Fitting a two-helix minibinder to a ubiquinone-binding protein

The site on this ubiquinone-binding protein from Alphaproteobacteria poses a problem of mixed chemistry. Its helices, strands and loops present many aromatic and aliphatic side chains, interspersed with charged and hydrogen-bonding groups. A binder must cover the oily surface while accommodating polar groups that would otherwise pair with water.

Target sequence: MRYEESRIINHTPVNLFNLVSDVNKYPEFLPWCKGARVKNIRDNVFEADLIIGFKIYKEIYSSRIYLDDTNNKIYVEYKDGPFEYLENSWVFKKNNNGCKVEFMVDFKFKSIFLQTIMETLFSEAVRRMVKAFENRANQLYS

Starting design, a minibinder of 64 residues: LSKKSLKKARELIEEMVEDLEEKAEESGVSPEIAPMAGYQLLPLVLAIVVRGHMKEDAEEAARQ

Computed backbone of the complex, before any changes:
Amino acid sequence: MRYEESRIINHTPVNLFNLVSDVNKYPEFLPWCKGARVKNIRDNVFEADLIIGFKIYKEIYSSRIYLDDTNNKIYVEYKDGPFEYLENSWVFKKNNNGCKVEFMVDFKFKSIFLQTIMETLFSEAVRRMVKAFENRANQLYS
Amino acid sequence: LSKKSLKKARELIEEMVEDLEEKAEESGVSPEIAPMAGYQLLPLVLAIVVRGHMKEDAEEAARQ
């Protein structure tokens, strides 16, 4: 399943690129990320181990992150686990005084049964997250 | 498949969204970028929850 979203955000492309690429900071602002460890840094490529948890469930996921700081692009691929593939990308483009953020995530489970269930749950979660943050934005523009 | 399992999973999704809202407010990260960073982790979180339920079902079947 592929999900894409673009949004114009009032921050510079470099600032947003730095925020998203600083994986060690994810536990500070993402509730499900319980820990992060960056390793195997080579040029513009590094690996990260993320401790992902919710309630009593916890797992470690490993990813490889490819940085293109010339074009402000980030590509992430995950290794092993229940996925045939899990990948995401970010593109940060100058847009007037702000940034156009282009986001993509694409996932396929090895199990077709799980894939159908997960597509439904993912779509529901995204819809609820969009609603929640639209309500916050409306409050900020009072 | 199961209507009961789907209902329970949807209740857990609501909790996940509330946790994200709360963390974003506490950290002061932009409300526009925080949900997008959340989207990238969402397949991982859902996989953890679904696998947990499958493990519990397998253990129950094997107890006999």

Every structure and outcome here is predicted, and none comes from measurement. Each step edits the best design so far and is compared with it. Residues belong to the binder unless identified as the target's.

Step 1. Should A24V+S30P be avoided? Result: No, the pair boosts predicted binding and is carried forward. Val24, in helix 1, rests against target Phe133 as alanine did. In the connecting loop, Pro30 settles against target His11, which serine only grazed. Proline may also stiffen the loop, but neither edit can be credited separately.

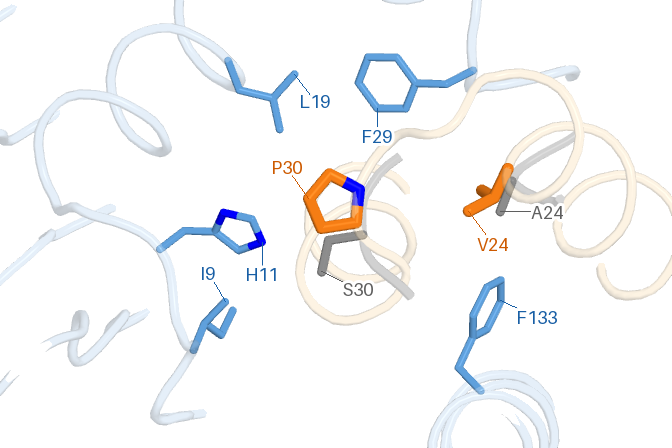
S30P and A24V near target Ile9, His11, Phe29 and Phe133, with old side chains gray, new ones orange and target residues blue. The close-ups each come from a single predicted structure, whose polar contacts are dashed; the text follows the consensus of the predictions, so the two can differ.

Step 2. Is the D19Y variant better, worse or the same for predicted binding? Result: Worse. In helix 1, Tyr19 keeps aspartate's contact with target Pro31 and reaches target Phe54. However, binder Leu12 loses that same phenylalanine, and binder Glu21 loses its salt bridge to target Arg136. The large ring may gain its contact at the expense of others along the helix.

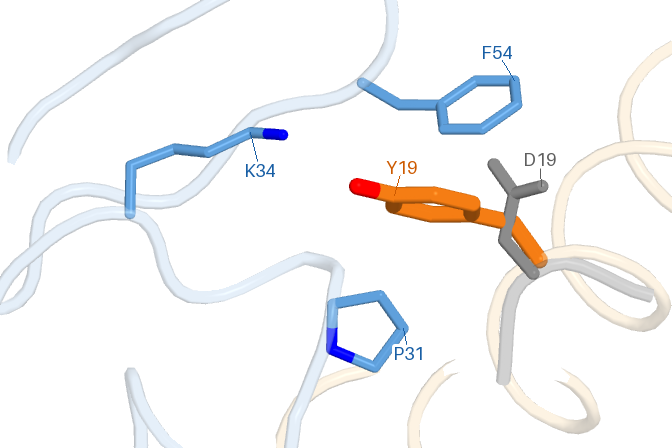
D19Y beside target Pro31, Lys34 and Phe54.

Step 3. Is P35E an upgrade over the best design so far? Result: Yes, it is a predicted upgrade, and it is kept. Glu35, early in helix 2, retains proline's contact with target Phe133 and adds a salt bridge to target Arg7. The charge pairing is a plausible cause, and restoring a backbone NH may also steady the helix.

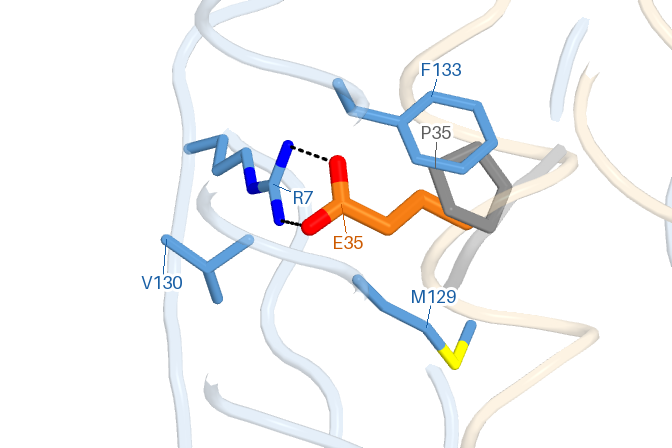
P35E with target Arg7, Met129, Val130 and Phe133.

Step 4. Would I13F+E25R help or hurt the interaction? Result: The pair is predicted to hurt. Both edits lie in helix 1. Phe13 meets target Leu121 and Ala125 just as isoleucine did, so its extra bulk finds no new partner. Arg25 presses against target Arg136, which glutamate only brushed. Repulsion between the positive charges is a reasonable suspect, though it is not isolated.

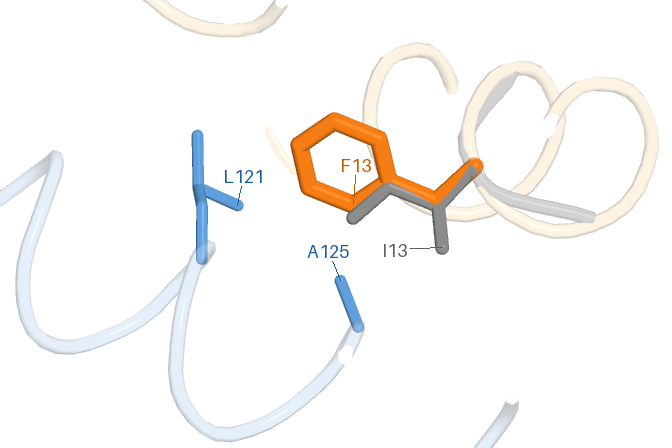
I13F beside target Leu121 and Ala125.

Step 5. Should M16V+L41P be avoided? Result: Yes, predicted binding drops sharply. Val16, in helix 1, still touches target Trp32 and Phe54 but loses methionine's backbone hydrogen bond to the tryptophan. Pro41 exchanges leucine's contact with target Leu30 for target Trp32, while binder Leu44 loses target Tyr78 and Leu86. A proline well inside helix 2 probably distorts it, although the valine may share the blame.

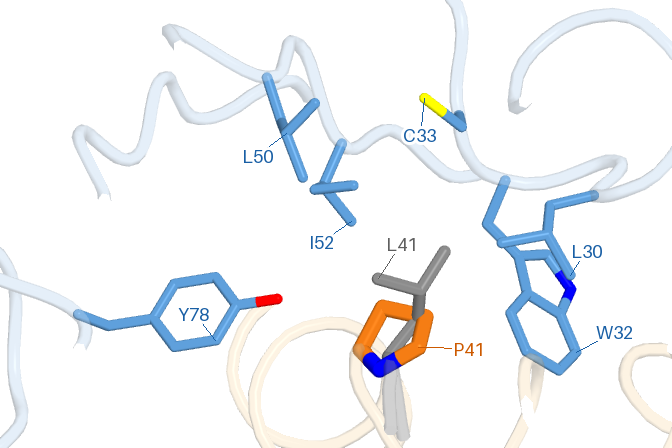
L41P among target Leu30, Trp32, Ile52 and Tyr78.

Step 6. Does I13V+V24I+E32Y leave binding better, worse or the same? Result: Worse, by prediction. Val13 keeps isoleucine's partners, target Leu121 and Ala125. Ile24, though larger than valine, now only skims target Phe133. Tyr32, early in helix 2, reaches that ring while retaining target Arg7 and Ile9, and binder Leu20 loses contact with it. Disturbed packing around the phenylalanine may explain the decline.

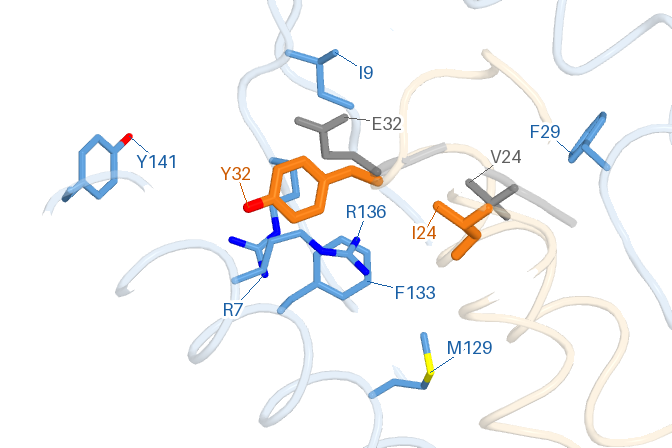
E32Y and V24I near target Arg7, Ile9, Phe133 and Arg136.

Step 7. Is E14L an upgrade for binding? Result: No, it is predicted to be a sideways move, so Glu14 stays. Leucine at this helix 1 position gives up the salt bridge to target Arg128 but still lies against that side chain. Either the bridge contributes little, or new contacts, such as binder Leu20 with target Met129, offset its loss.

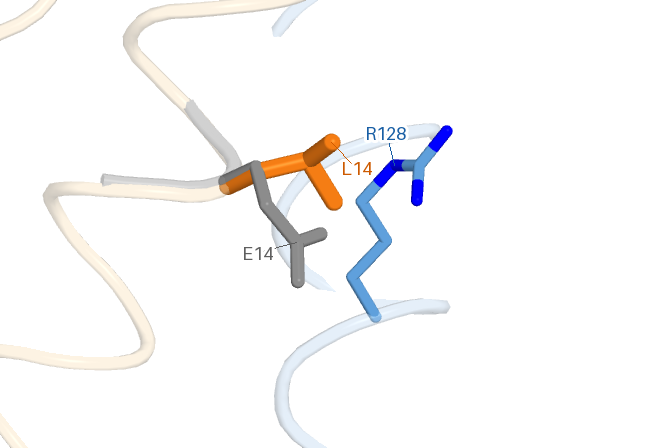
E14L beside target Arg128.

Step 8. Would E14K+I33F+Q40I help or hurt? Result: They hurt predicted binding badly. Lys14 forfeits the salt bridge to target Arg128. In helix 2, Phe33 leaves target Ile9 and Leu16 for target Phe29 and Trp90. Ile40 cannot make glutamine's hydrogen bonds to target Tyr78 and Asn88, which may leave polar groups covered but unpaired. Step 7 suggests that the lost bridge alone is insufficient to explain this, but the cost cannot be divided among the edits.

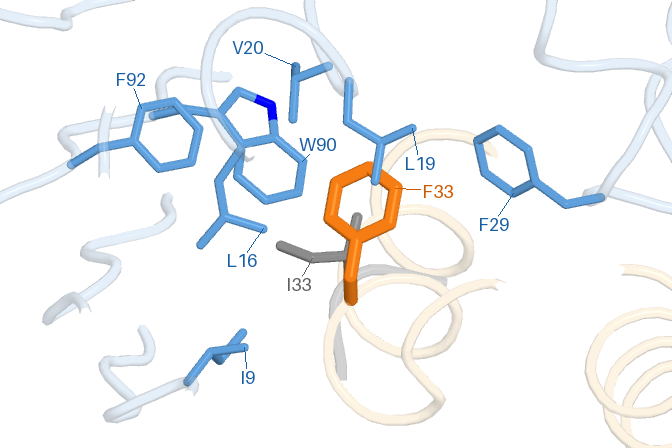
I33F among target Ile9, Leu16, Leu19, Val20, Phe29 and Trp90.

Step 9. Is I13V alone better, worse or the same as the best design so far? Result: About the same in predicted binding, and Ile13 stays. The shorter valine keeps target Ala125 and lets go of target Leu121, apparently at little cost. This points to V24I, E32Y or the combination of edits as the trouble in step 6.

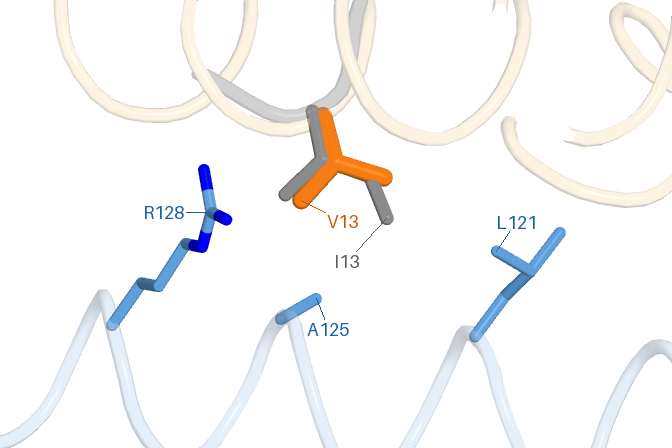
I13V with target Leu121, Ala125 and Arg128.

Step 10. Is E21V+V24A+A47L an upgrade? Result: Yes, computed binding improves, and all three edits are carried forward. Val21, in helix 1, keeps glutamate's contact with target Ala132 and adds target Phe133 and Arg136. Position 24 returns to alanine and loosens its hold on target Phe133. In helix 2, Ala47 reached only target Phe109, whereas leucine also meets target Pro82, Phe83 and Leu114. Fuller nonpolar packing at 21 and 47 plausibly outweighs the losses, which include the salt bridge from binder Arg51 to target Glu59, but no single edit is isolated.

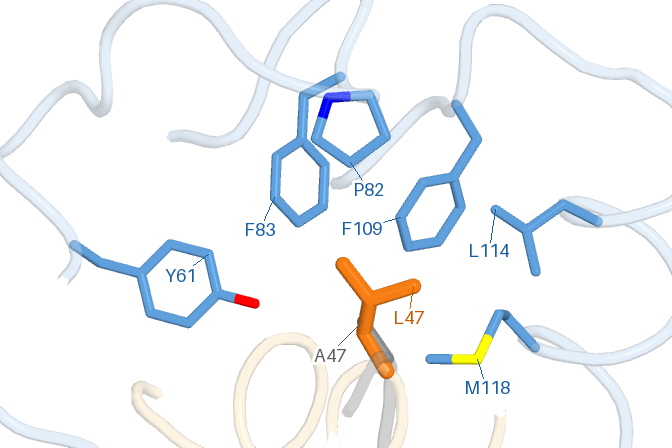
A47L among target Pro82, Phe83, Phe109 and Leu114.

Step 11. Should E14R+L42Y be avoided? Result: Yes, modelled binding drops. Position 14 makes only glancing contact with target Arg128 before and after. Tyr42, in helix 2, keeps leucine's partners, target Trp32, Phe122, Ala125 and Met129, and adds target Val126 and a hydrogen bond to the backbone of target Ala125. These gains do not explain the decline; crowding at 42 or the charge reversal at 14 might.

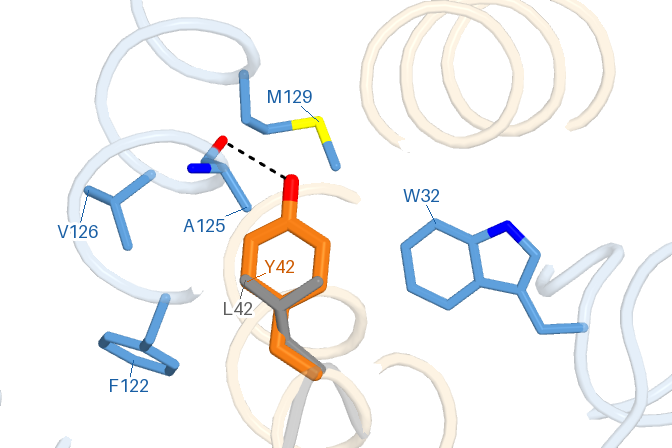
L42Y among target Trp32, Phe122, Ala125, Val126 and Met129.

Step 12. Is the L20Y+K23Y+M36K variant better, worse or the same? Result: Its predicted binding is worse. In helix 1, Tyr20 adds target Leu30 and Met129, and Tyr23 reproduces lysine's contacts, while binder Met16 loses its backbone hydrogen bond to target Trp32. In helix 2, Lys36 gains a salt bridge to target Glu5, but sits near target Arg7 and among methionine's former neighbours, target Trp90, Val101 and Phe103. A charge in such oily surroundings, close to a like charge, may cost more than the bridge repays, though the tyrosines could also contribute.

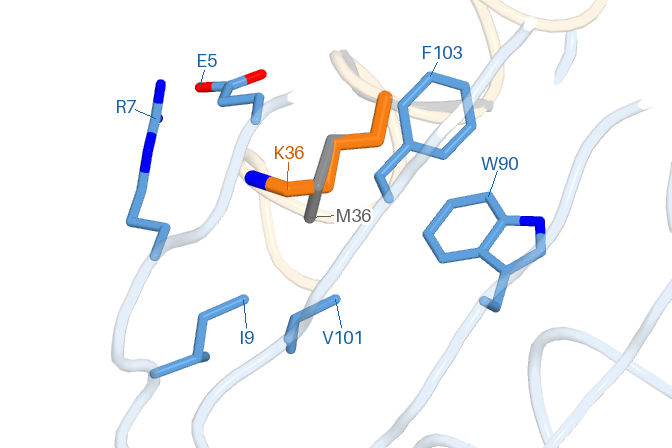
M36K with target Glu5, Arg7, Trp90, Val101 and Phe103.

Step 13. Is L46Y an upgrade over the best design so far? Result: No, it is a predicted downgrade. Leu46, in helix 2, nestles against target Met118, Leu121 and Phe122. Tyrosine trades the last of these for target Ala125. Binder Ile13 also loses target Leu121, and binder Leu47 loses target Leu114, suggesting that the longer, more polar ring disrupts a patch that leucine fits.

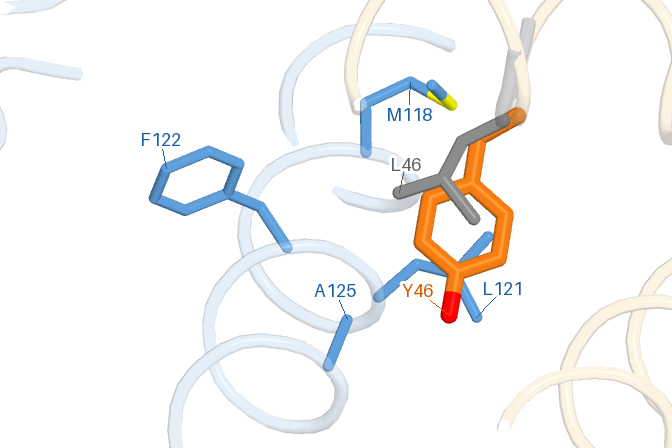
L46Y beside target Met118, Leu121, Phe122 and Ala125.

Step 14. Would Y39V help or hurt the interaction? Result: Neither, really, according to the prediction, so Tyr39 stays. Valine at this helix 2 position preserves the contacts with target Tyr3, Phe103, Val126 and Met129 and adds target Phe122. Nonpolar contact seems sufficient here, with no clear need for the ring or its hydroxyl.

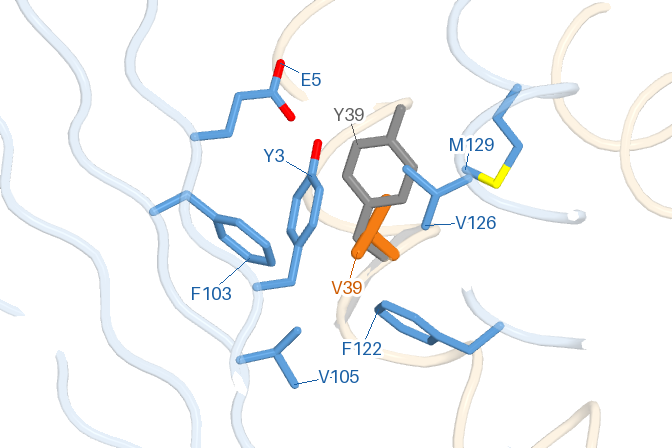
Y39V among target Tyr3, Phe103, Phe122, Val126 and Met129.

Step 15. Should D19T be avoided? Result: Not necessarily; it is neutral for predicted binding, and Asp19 stays. Threonine keeps target Pro31 and adds target Phe54, as tyrosine did in step 2, but without separating binder Leu12 from that phenylalanine. Reaching it from position 19 seems to earn little, and the smaller residue may simply be less disruptive.

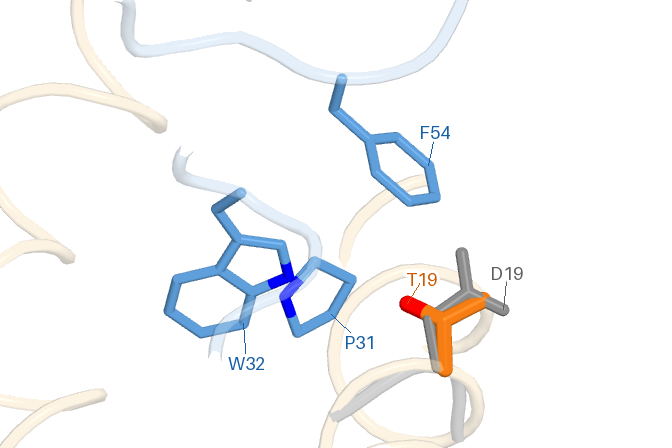
D19T beside target Pro31, Trp32 and Phe54.

Step 16. Does M36I make binding better, worse or the same? Result: About the same, as computed, and Met36 stays. Isoleucine retains target Glu5, Trp90 and Phe103 and exchanges target Val101 for target Arg7. Together with step 12, this is consistent with a position that accepts differently shaped hydrophobic residues more readily than a charge.

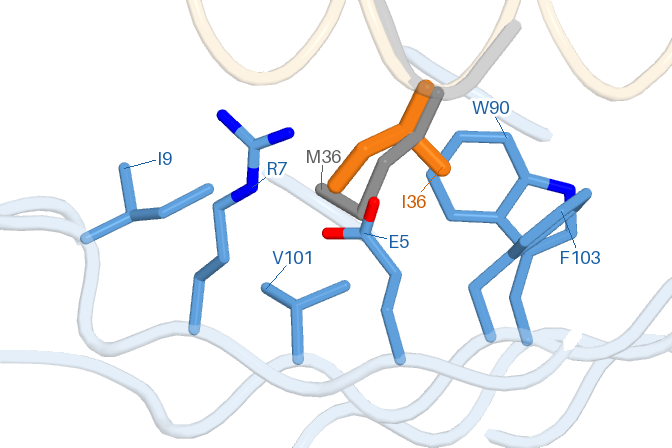
M36I with target Glu5, Arg7, Trp90, Val101 and Phe103.

Step 17. Is I48A an upgrade for binding? Result: Yes, it is a predicted upgrade, and it is kept. Alanine at this helix 2 position gives up isoleucine's packing against target Ile52, Tyr57 and Tyr61 while staying against target Lys58 and Glu59. Both Ala48 and binder Leu44 gain backbone hydrogen bonds to target Tyr61, and binder Leu12 reaches target Tyr57. Removing bulk probably lets target Tyr61 approach the helix backbone.

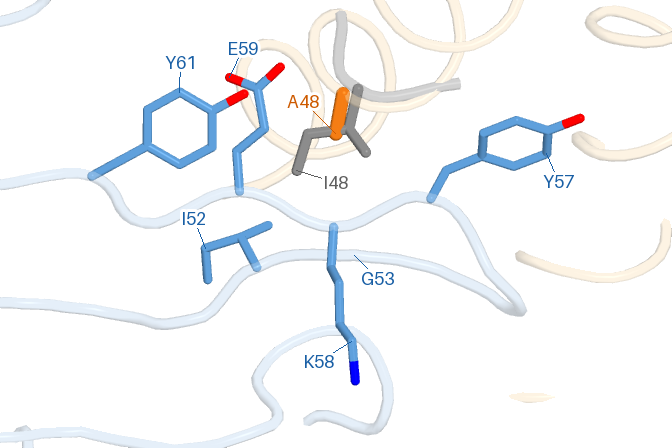
I48A among target Ile52, Tyr57, Lys58, Glu59 and Tyr61.

The best design overall comes from step 17 and carries E21V+S30P+P35E+A47L+I48A relative to the start, with position 24 back at alanine. Its predicted binding is far better than that of the starting design, and its interface is modelled with confidence.

Final sequence: LSKKSLKKARELIEEMVEDLVEKAEESGVPPEIAEMAGYQLLPLVLLAVVRGHMKEDAEEAARQ

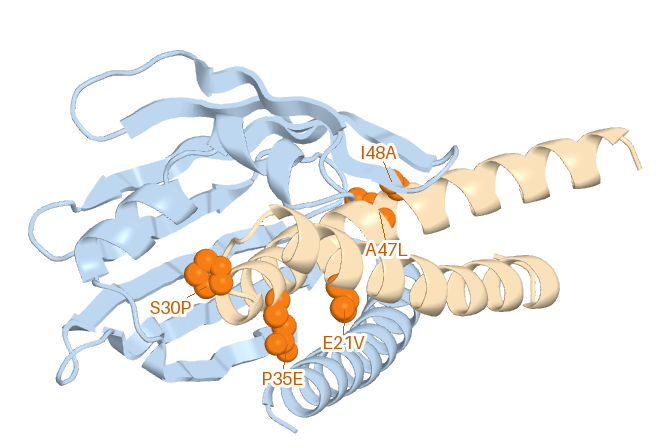
The whole final complex, with the target pale blue, the binder pale orange and the side chains that differ from the start as orange spheres.

The predictions favor a largely hydrophobic helix 2 as the core of the interface. Ile33, Met36, Leu41, Leu42, Leu44, Leu46 and Leu47 cover the target's aromatic and aliphatic residues, while Gln40 supplies a hydrogen bond to target Asn88. Helix 1 adds Met16 and Leu20 around target Trp32, and Val21 against target Phe133, and the loop sets Pro30 against target His11. Support for most of these comes from modelled contacts or grouped edits. The clearest single-edit preferences are glutamate at 35 opposite target Arg7, a small residue at 48 beside target Tyr61, and leucine over tyrosine at 46.

Some positions are forgiving: valine at 13 or 39, leucine at 14, threonine at 19 and isoleucine at 36 each leave predicted binding about level. The predictions disfavor tyrosine at 19 and 46. With less certainty, because the edits come in groups, they also argue against proline at 41, aromatic bulk at 32, 33 or 42, positive charge at 14, 25 or 36 near the target's arginines, and a nonpolar replacement for Gln40.